# Substitutions in a minibinder for glutamyl-tRNA amidotransferase

The target was glutamyl-tRNA amidotransferase, possibly a single domain of it, from an unclassified Candidatus Omnitrophota bacterium.

Target sequence: MPTLTERIEADYKTAMKARDRLRVDALRLIKAGIQRAAIEKRQPQLDDQSVTQVIAQQAKQRRETIESAKGAGRQDILTQAEAELAILNAYLPPPLSEDALRKLVDEAVASVGTAQGPIMKYVMAKAAGAADGKLVSRLVSERLKNPA

Starting binder sequence: MSKKERKEKIKKLVEERKELLKRIPGYNEKEVESFMEDNEPFFAVDAIAQYVIEHEKVEKEIIREVIEILEEMSDDPFINAKKYIEAFKKRLQ

A model of the two together, with the target as the first chain:
Amino acid sequence: MPTLTERIEADYKTAMKARDRLRVDALRLIKAGIQRAAIEKRQPQLDDQSVTQVIAQQAKQRRETIESAKGAGRQDILTQAEAELAILNAYLPPPLSEDALRKLVDEAVASVGTAQGPIMKYVMAKAAGAADGKLVSRLVSERLKNPA
Amino acid sequence: MSKKERKEKIKKLVEERKELLKRIPGYNEKEVESFMEDNEPFFAVDAIAQYVIEHEKVEKEIIREVIEILEEMSDDPFINAKKYIEAFKKRLQ
């Protein structure tokens, strides 16, 4: 089975040949993010989990752009950012349900205690790009207000 | 100049500068050669330009040579060579 990196590199070449500017631009940012993360980890090739985290961060940025564009009434920016997000999401696992995230928060409390920072770190690592940090932060806050 | 002739000119310009271009941090020789083997030298130059964009510490001599190659492909509507040239000239200032 090809690695996620190998799939991204093949898709990039395909997008270039198709002259698909949207896909090329999105994949280019992924490739650059993979390279930077590999340098930081001193690894010649990232594992699929680390690649997924790179992509999830870029998807988060596109969600933030979508929120801003909706507020400003900028349909051109909104259409572009939604299309880029769709490309990024094709490489990501499906989002965890709210119930699954609550179970991860419970697991985090049992594992690392009741401080928000360590809980967030635990949950975001376990979710592996399948969770929105804003949603997780809210669920953690709710859990800490209503301890079992 | 025909598209075939421009492609051959770009291939020659890149080959003549190969050892200089390899000094770009993050230069991916396999990627560049893959595009050249597919007869897509404009895509190879686009990749080289991206390596320069991704690294702040690229020697000015190398940036000047990349600009010269980009000037030879300004008629490709997909590769926006003028945008690269503008950005790279600012780095030379």

All structures were computed, and every statement about binding is a prediction drawn from them, not a measurement.

## Helix 3 opposite target Ala32

The first design changed binder Glu54 to Tyr, a substitution predicted to improve binding. On helix 3, the glutamate had rested against target Ala32. Tyrosine kept that contact and added a hydrogen bond to the backbone of target Arg28, while neighbouring binder His55 formed one with target Gln35. A ring with a polar tip probably suited a spot offering both a small nonpolar side chain and accessible backbone. This design became the current lead.

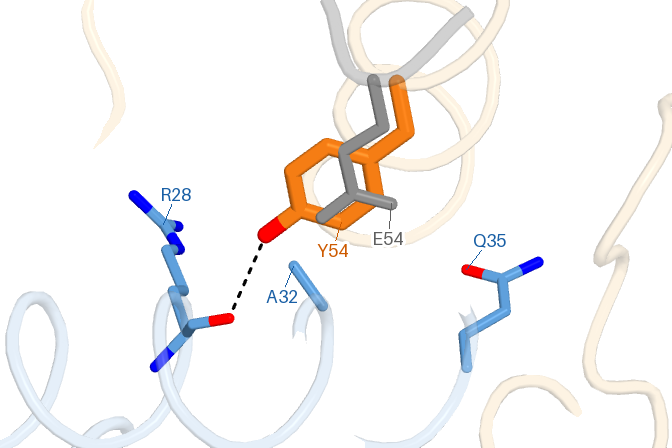
Binder Glu54 to Tyr near target Arg28, Ala32 and Gln35, with the old side chain gray, the new one orange and target residues blue. Each close-up shows one of several predicted models, with close polar atoms joined by dashes; a bond that most other predictions lack is treated as absent in the text.

## Helix 2 and the target's lysines

Changing binder Asp38 to Pro was predicted to impair binding severely. The aspartate, on helix 2, had formed salt bridges with target Lys13 and Lys17, whereas proline made no lasting contact. Binder His55 also lost its hydrogen bond, and binder Asp76 lost the salt bridge it made with target Arg19 in the current lead. Removing the negative charge was a likely cause, and proline, lacking a backbone NH, may also have strained the helix.

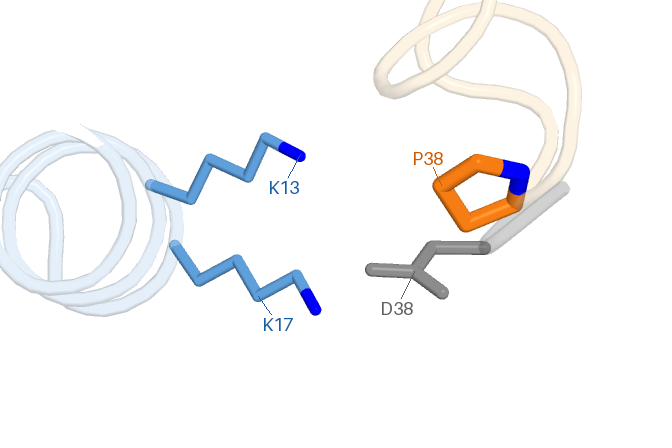
Binder Asp38 to Pro, with target Lys13 and Lys17.

One helical turn away, binder Ser34 to Glu impaired predicted binding. Serine had hydrogen-bonded to target Lys13, and glutamate lay against that lysine in a salt bridge. However, the binder's His55 hydrogen bond and Asp76 salt bridge disappeared, and binder Glu31 came near the like-charged target Glu9. The longer side chain may have nudged the partners out of register, costing more than the new charge pair supplied.

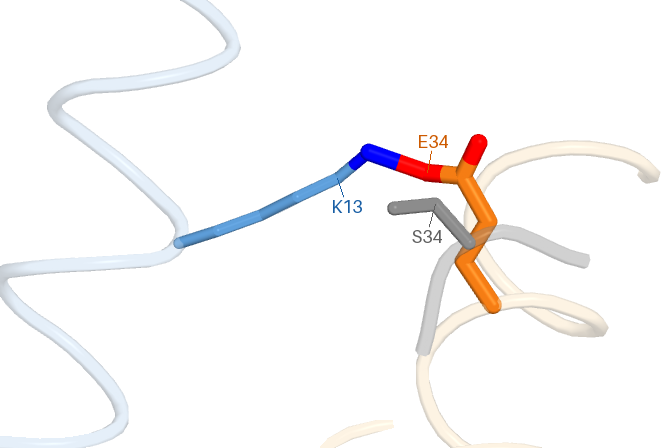
Binder Ser34 to Glu beside target Lys13.

## Charged and polar positions across the binding face

A large loss of predicted binding followed the substitution of binder Asp46 to Gln. This helix 3 aspartate had touched target Met16 and formed a salt bridge with target Arg28. Glutamine offered Arg28 only a neutral hydrogen bond and left Met16, and the binder's Asp76 bridge was lost too. Because glutamine is both uncharged and longer, either difference could have been responsible.

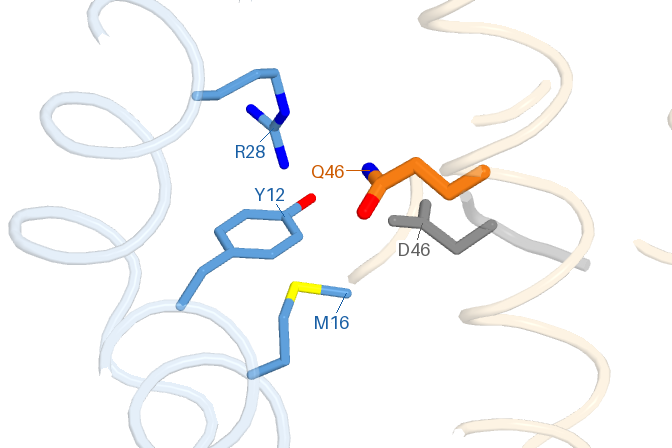
Binder Asp46 to Gln among target Tyr12, Met16 and Arg28.

In the loop between helices 2 and 3, binder Glu40 to Gln was predicted to impair binding. Neither residue held a persistent contact with the target, so local contacts did not explain the result, although the binder's Asp76 bridge was again absent. Charges act over a distance, and the glutamate may have been attracted to this lysine- and arginine-rich surface without touching it.

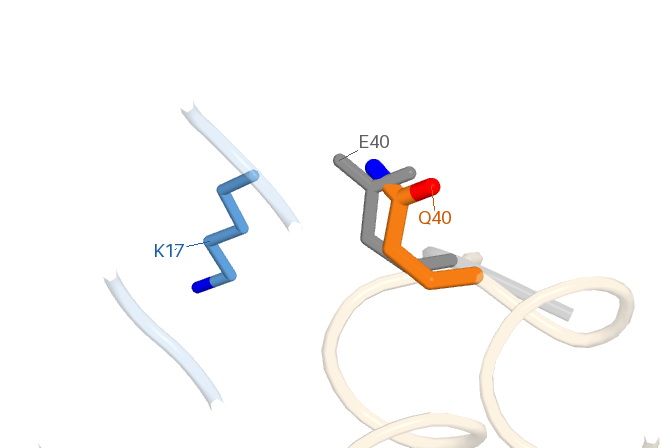
Binder Glu40 to Gln, shown with target Lys17.

With binder Glu31 changed to Leu, predicted binding was greatly impaired. The helix 2 glutamate had leaned on target Tyr12 while forming a salt bridge with target Lys31. Leucine preserved only the Tyr12 contact. New interactions elsewhere, including a hydrogen bond from binder Asp46 to target Tyr12, did not compensate, and the binder's Asp76 bridge broke. The position appeared to need its charge as well as its nonpolar stem.

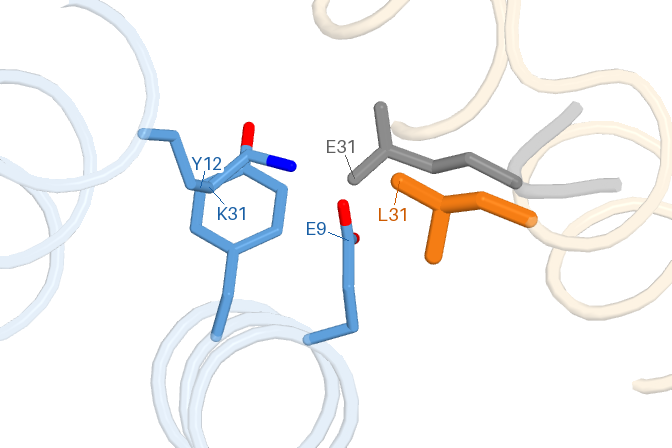
Binder Glu31 to Leu, with target Glu9, Tyr12 and Lys31.

Binder His55 to Gln left predicted binding essentially unchanged. In the loop after helix 3, histidine had hydrogen-bonded to target Gln35, while glutamine settled against target Ile39. Binder Pro25 and Tyr51 picked up backbone hydrogen bonds with Gln35, and binder Phe35 lost touch with target Met16. The gains and losses seemed to cancel, and the current lead kept its histidine.

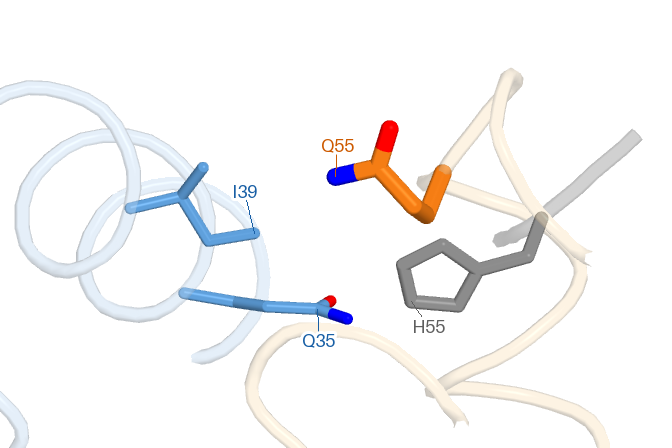
Binder His55 to Gln near target Gln35 and Ile39.

The charge reversal of binder Asp38 to Lys was predicted to impair binding drastically. The complex could not be modelled with confidence, so no new contacts could be assigned. Since the aspartate had paired with target Lys13 and Lys17, a lysine here would presumably have turned attraction into repulsion. Together with the proline design, this suggested that position 38 needed negative charge.

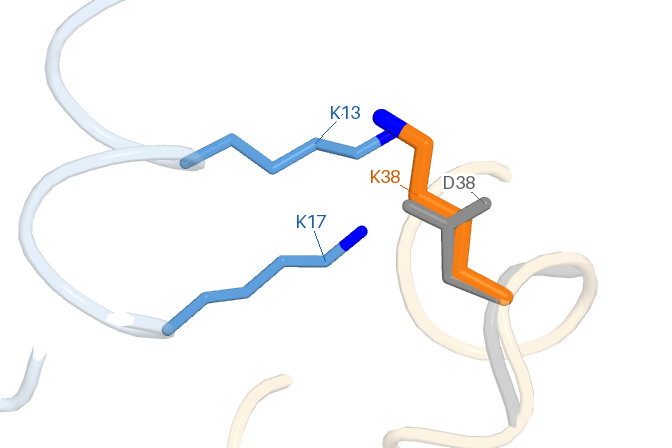
Binder Asp38 to Lys, laid onto the current lead's pose, with target Lys13 and Lys17.

## The surfaces around target Met16 and Arg28

Substituting binder Phe78 to Asp sharply impaired predicted binding. From its loop, the phenylalanine had nestled against target Met16, Arg19 and Arg21, with a backbone hydrogen bond to Arg21. Aspartate reached only Arg19, forming a salt bridge with it as binder Asp76 lost its own. Arginine offers a flat face and a hydrocarbon stem as well as a charge, and an aromatic ring probably used those surfaces, and the methionine, better than a small acid could.

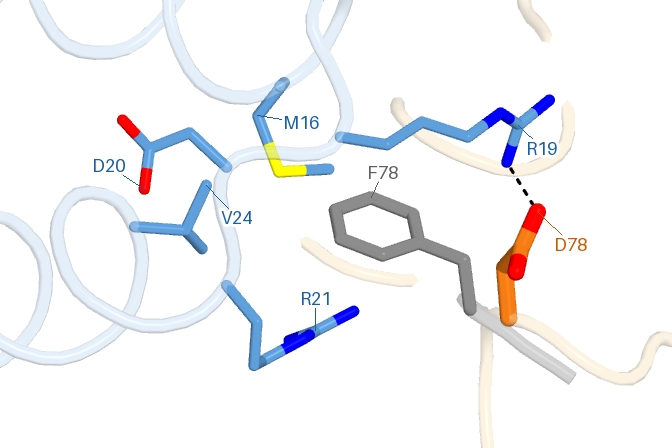
Binder Phe78 to Asp beside target Met16, Arg19, Asp20, Arg21 and Val24.

Binder Phe43 to Ile, on helix 3, was also predicted to impair binding. The ring had covered target Met16 and Lys17. Isoleucine stayed on Met16 but exchanged Lys17 for Arg19, and the binder's Asp76 bridge was lost. Being hydrophobic was apparently not enough, perhaps because a short, branched side chain could not span the same surface.

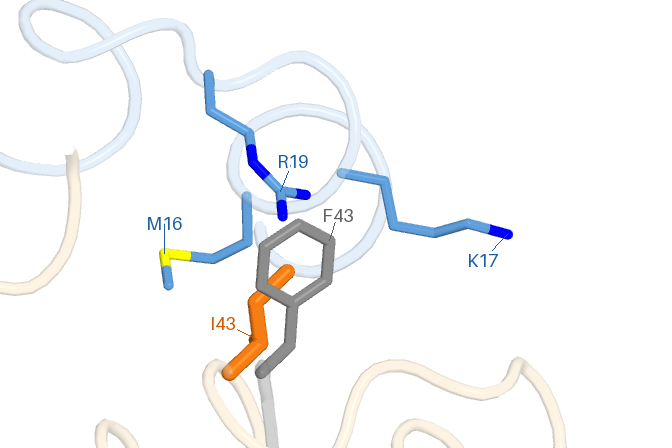
Binder Phe43 to Ile, with target Met16, Lys17 and Arg19.

Further along helix 3, the models indicated that binder Gln50 to Glu would impair binding. Glutamine had lain against target Arg28, and glutamate did the same while adding a salt bridge. Meanwhile, the binder's His55 hydrogen bond and Asp76 bridge were lost. Arg28 already had an acidic partner in binder Asp46, so another acid nearby may have competed with it.

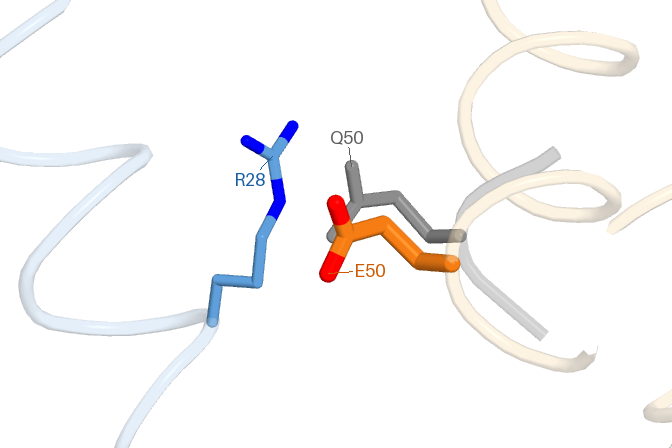
Binder Gln50 to Glu beside target Arg28.

The conservative substitution of binder Tyr84 to Phe impaired predicted binding. The tyrosine, on helix 5, had only grazed target Arg28, and phenylalanine had no consistent contact at all. No other contacts changed. The hydroxyl was the sole chemical difference, which suggested that it provided a useful polar interaction near the arginine.

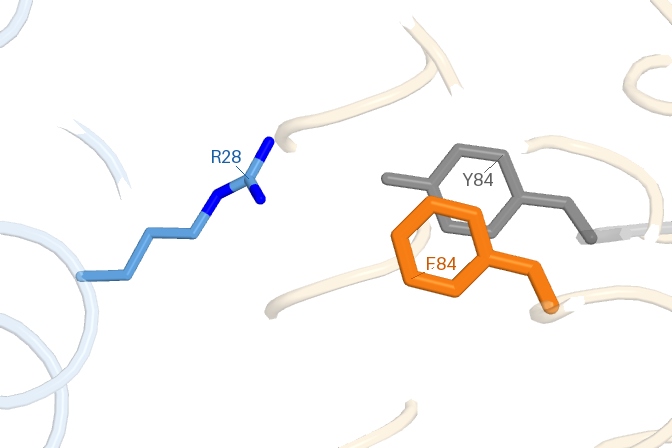
Binder Tyr84 to Phe near target Arg28.

Lengthening binder Asp46 to Glu was predicted to impair binding heavily. Glutamate retained the salt bridge to target Arg28 and added one to target Arg21, but gave up the aspartate's contact with target Met16. Binder Phe43 shifted from target Lys17 to Arg19, and the binder's His55 and Asp76 bonds vanished. Glutamine and glutamate had now both left Met16 and fared much worse, so length probably mattered here even with the charge preserved.

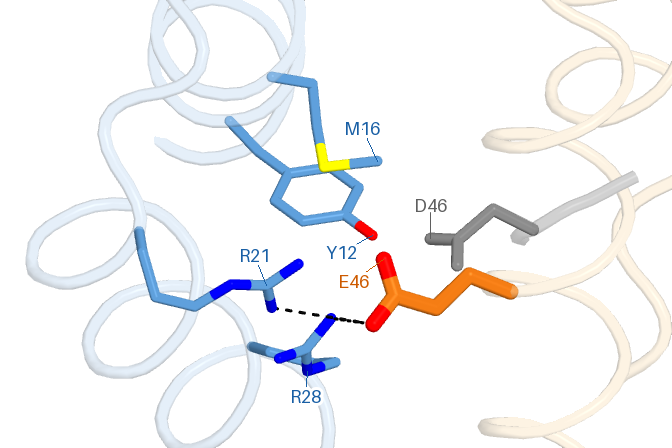
Binder Asp46 to Glu among target Tyr12, Met16, Arg21 and Arg28.

For binder Phe78 to Glu, the prediction was again much weaker binding. Like aspartate, glutamate formed a salt bridge with target Arg19 while binder Asp76 lost its own, and the phenylalanine's contacts with target Met16 and Arg21 were gone. Extra reach did not rescue an acid here, supporting the inference that the site favored a broad nonpolar surface.

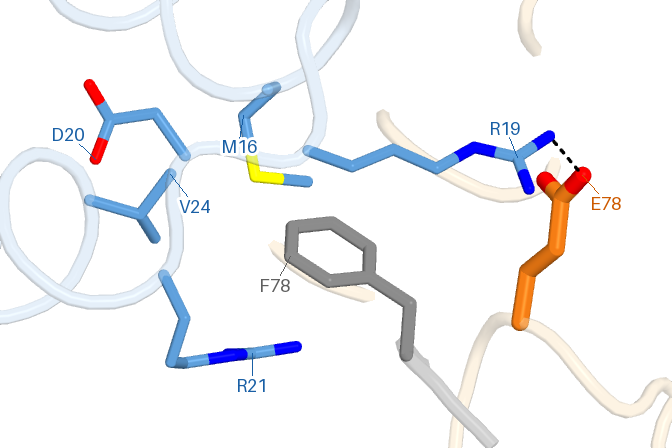
Binder Phe78 to Glu beside target Met16, Arg19, Asp20, Arg21 and Val24.

## The binder's loops and the middle of helix 3

Binder Glu40 to Ile was predicted to impair binding. Unlike the loop glutamate, isoleucine made direct contact with target Lys17, although binder His55 lost its hydrogen bond to target Gln35. As with glutamine, the negative charge had been removed, and a nonpolar contact apparently could not replace it.

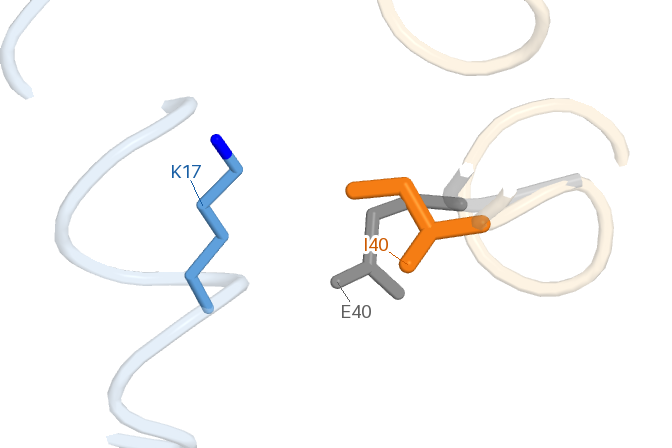
Binder Glu40 to Ile beside target Lys17.

Predicted binding improved when binder Gln50 was changed to Gly. Glutamine had rested on target Arg28, which glycine hardly reached. Around it, binder Asp46 gained a salt bridge to target Arg21, and binder Tyr54 settled against target Arg28 and Leu29, while binder Asp38 lay less closely against target Lys17. Glycine usually destabilizes helices, but removing this side chain may have let its neighbours fit more closely, which the similarly sized glutamate would not have allowed. This design became the current lead, carrying Tyr54 and Gly50.

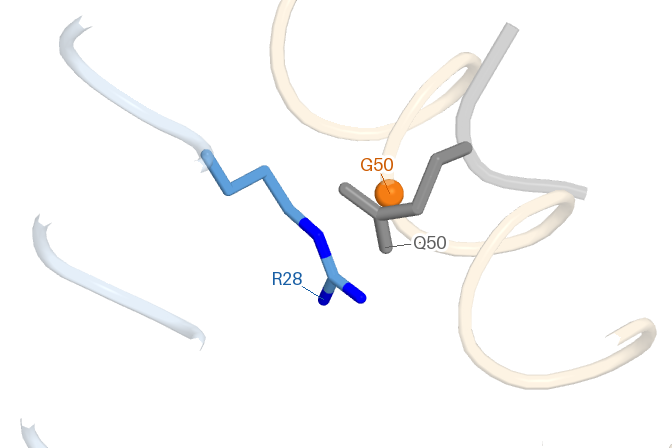
Binder Gln50 to Gly beside target Arg28.

On that background, binder Glu40 to Asp had no appreciable effect on predicted binding. Aspartate formed a salt bridge with target Lys17 that glutamate had lacked, and binder Asp38 regained its close contact with that lysine. Both neutral replacements had done worse while the acids were comparable, suggesting that charge mattered more than a particular contact. The current lead retained Glu40.

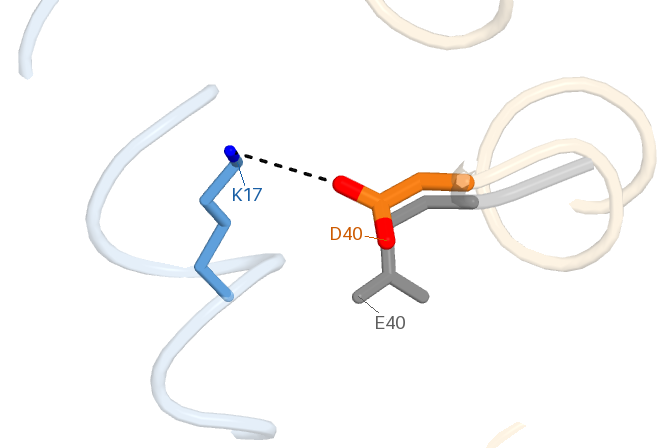
Binder Glu40 to Asp beside target Lys17.

The loop substitution of binder Met73 to Val was expected, from the models, to impair binding. Neither side chain maintained contact with the target. Elsewhere, binder Phe35 left target Lys13, and like charges drew close: binder Lys3 to target Arg19, and binder Glu31 to target Glu9. The effect was presumably indirect, perhaps through altered packing within the binder.

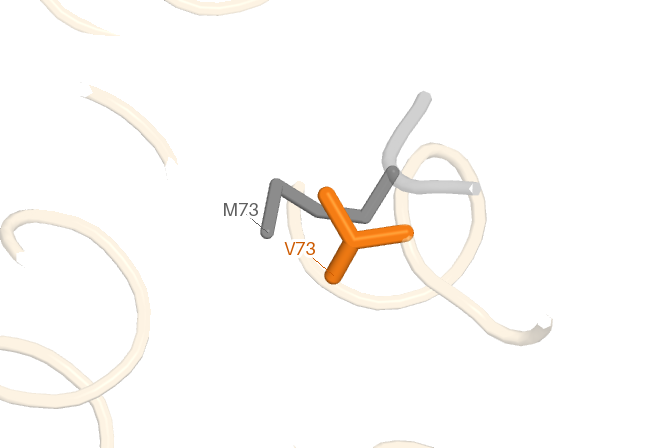
Binder Met73 to Val, with no target residue close enough to be drawn.

## What the target asks of a binder

The best design overall combined Glu54 to Tyr with Gln50 to Gly. It had a confidently modelled interface and was predicted to bind far better than the starting design.

Final binder sequence: MSKKERKEKIKKLVEERKELLKRIPGYNEKEVESFMEDNEPFFAVDAIAGYVIYHEKVEKEIIREVIEILEEMSDDPFINAKKYIEAFKKRLQ

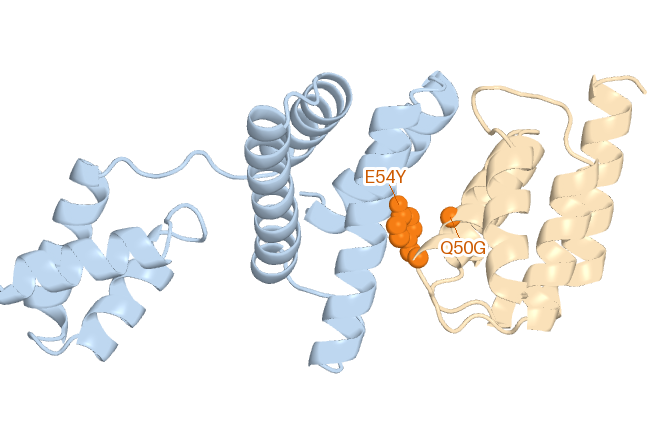
The final complex, with the target pale blue, the binder pale orange and the positions that differ from the start shown as orange spheres.

The predictions favored aromatic residues over a patch centred on target Met16, which binder Phe35, Phe43 and Phe78 all touched. Isoleucine at 43 and acids at 78 were poorer choices. Binder Tyr54 covered target Arg28, Leu29 and Ala32, apparently helped by the space left at Gly50. Binder Tyr84 hydrogen-bonded to Arg28 in the final model, consistent with the preference for its hydroxyl.

Around those rings, the models favored well-placed acids: binder Glu31 for target Lys31, Asp38 for target Lys13 and Lys17, and the short Asp46 for target Arg21 and Arg28. Binder Asp76 paired with target Arg19, a bridge missing from many poorer designs, though never tested directly. Position 40 accepted either acid, position 55 either histidine or glutamine, and position 34 preferred serine to glutamate.

The predictions argued against neutralizing or reversing the acids tested, lengthening Asp46, or replacing Met73 with valine. They also discouraged adding acids simply because the target surface was positive, since new salt bridges at binder positions 34, 50 and 78 all came with weaker predicted binding.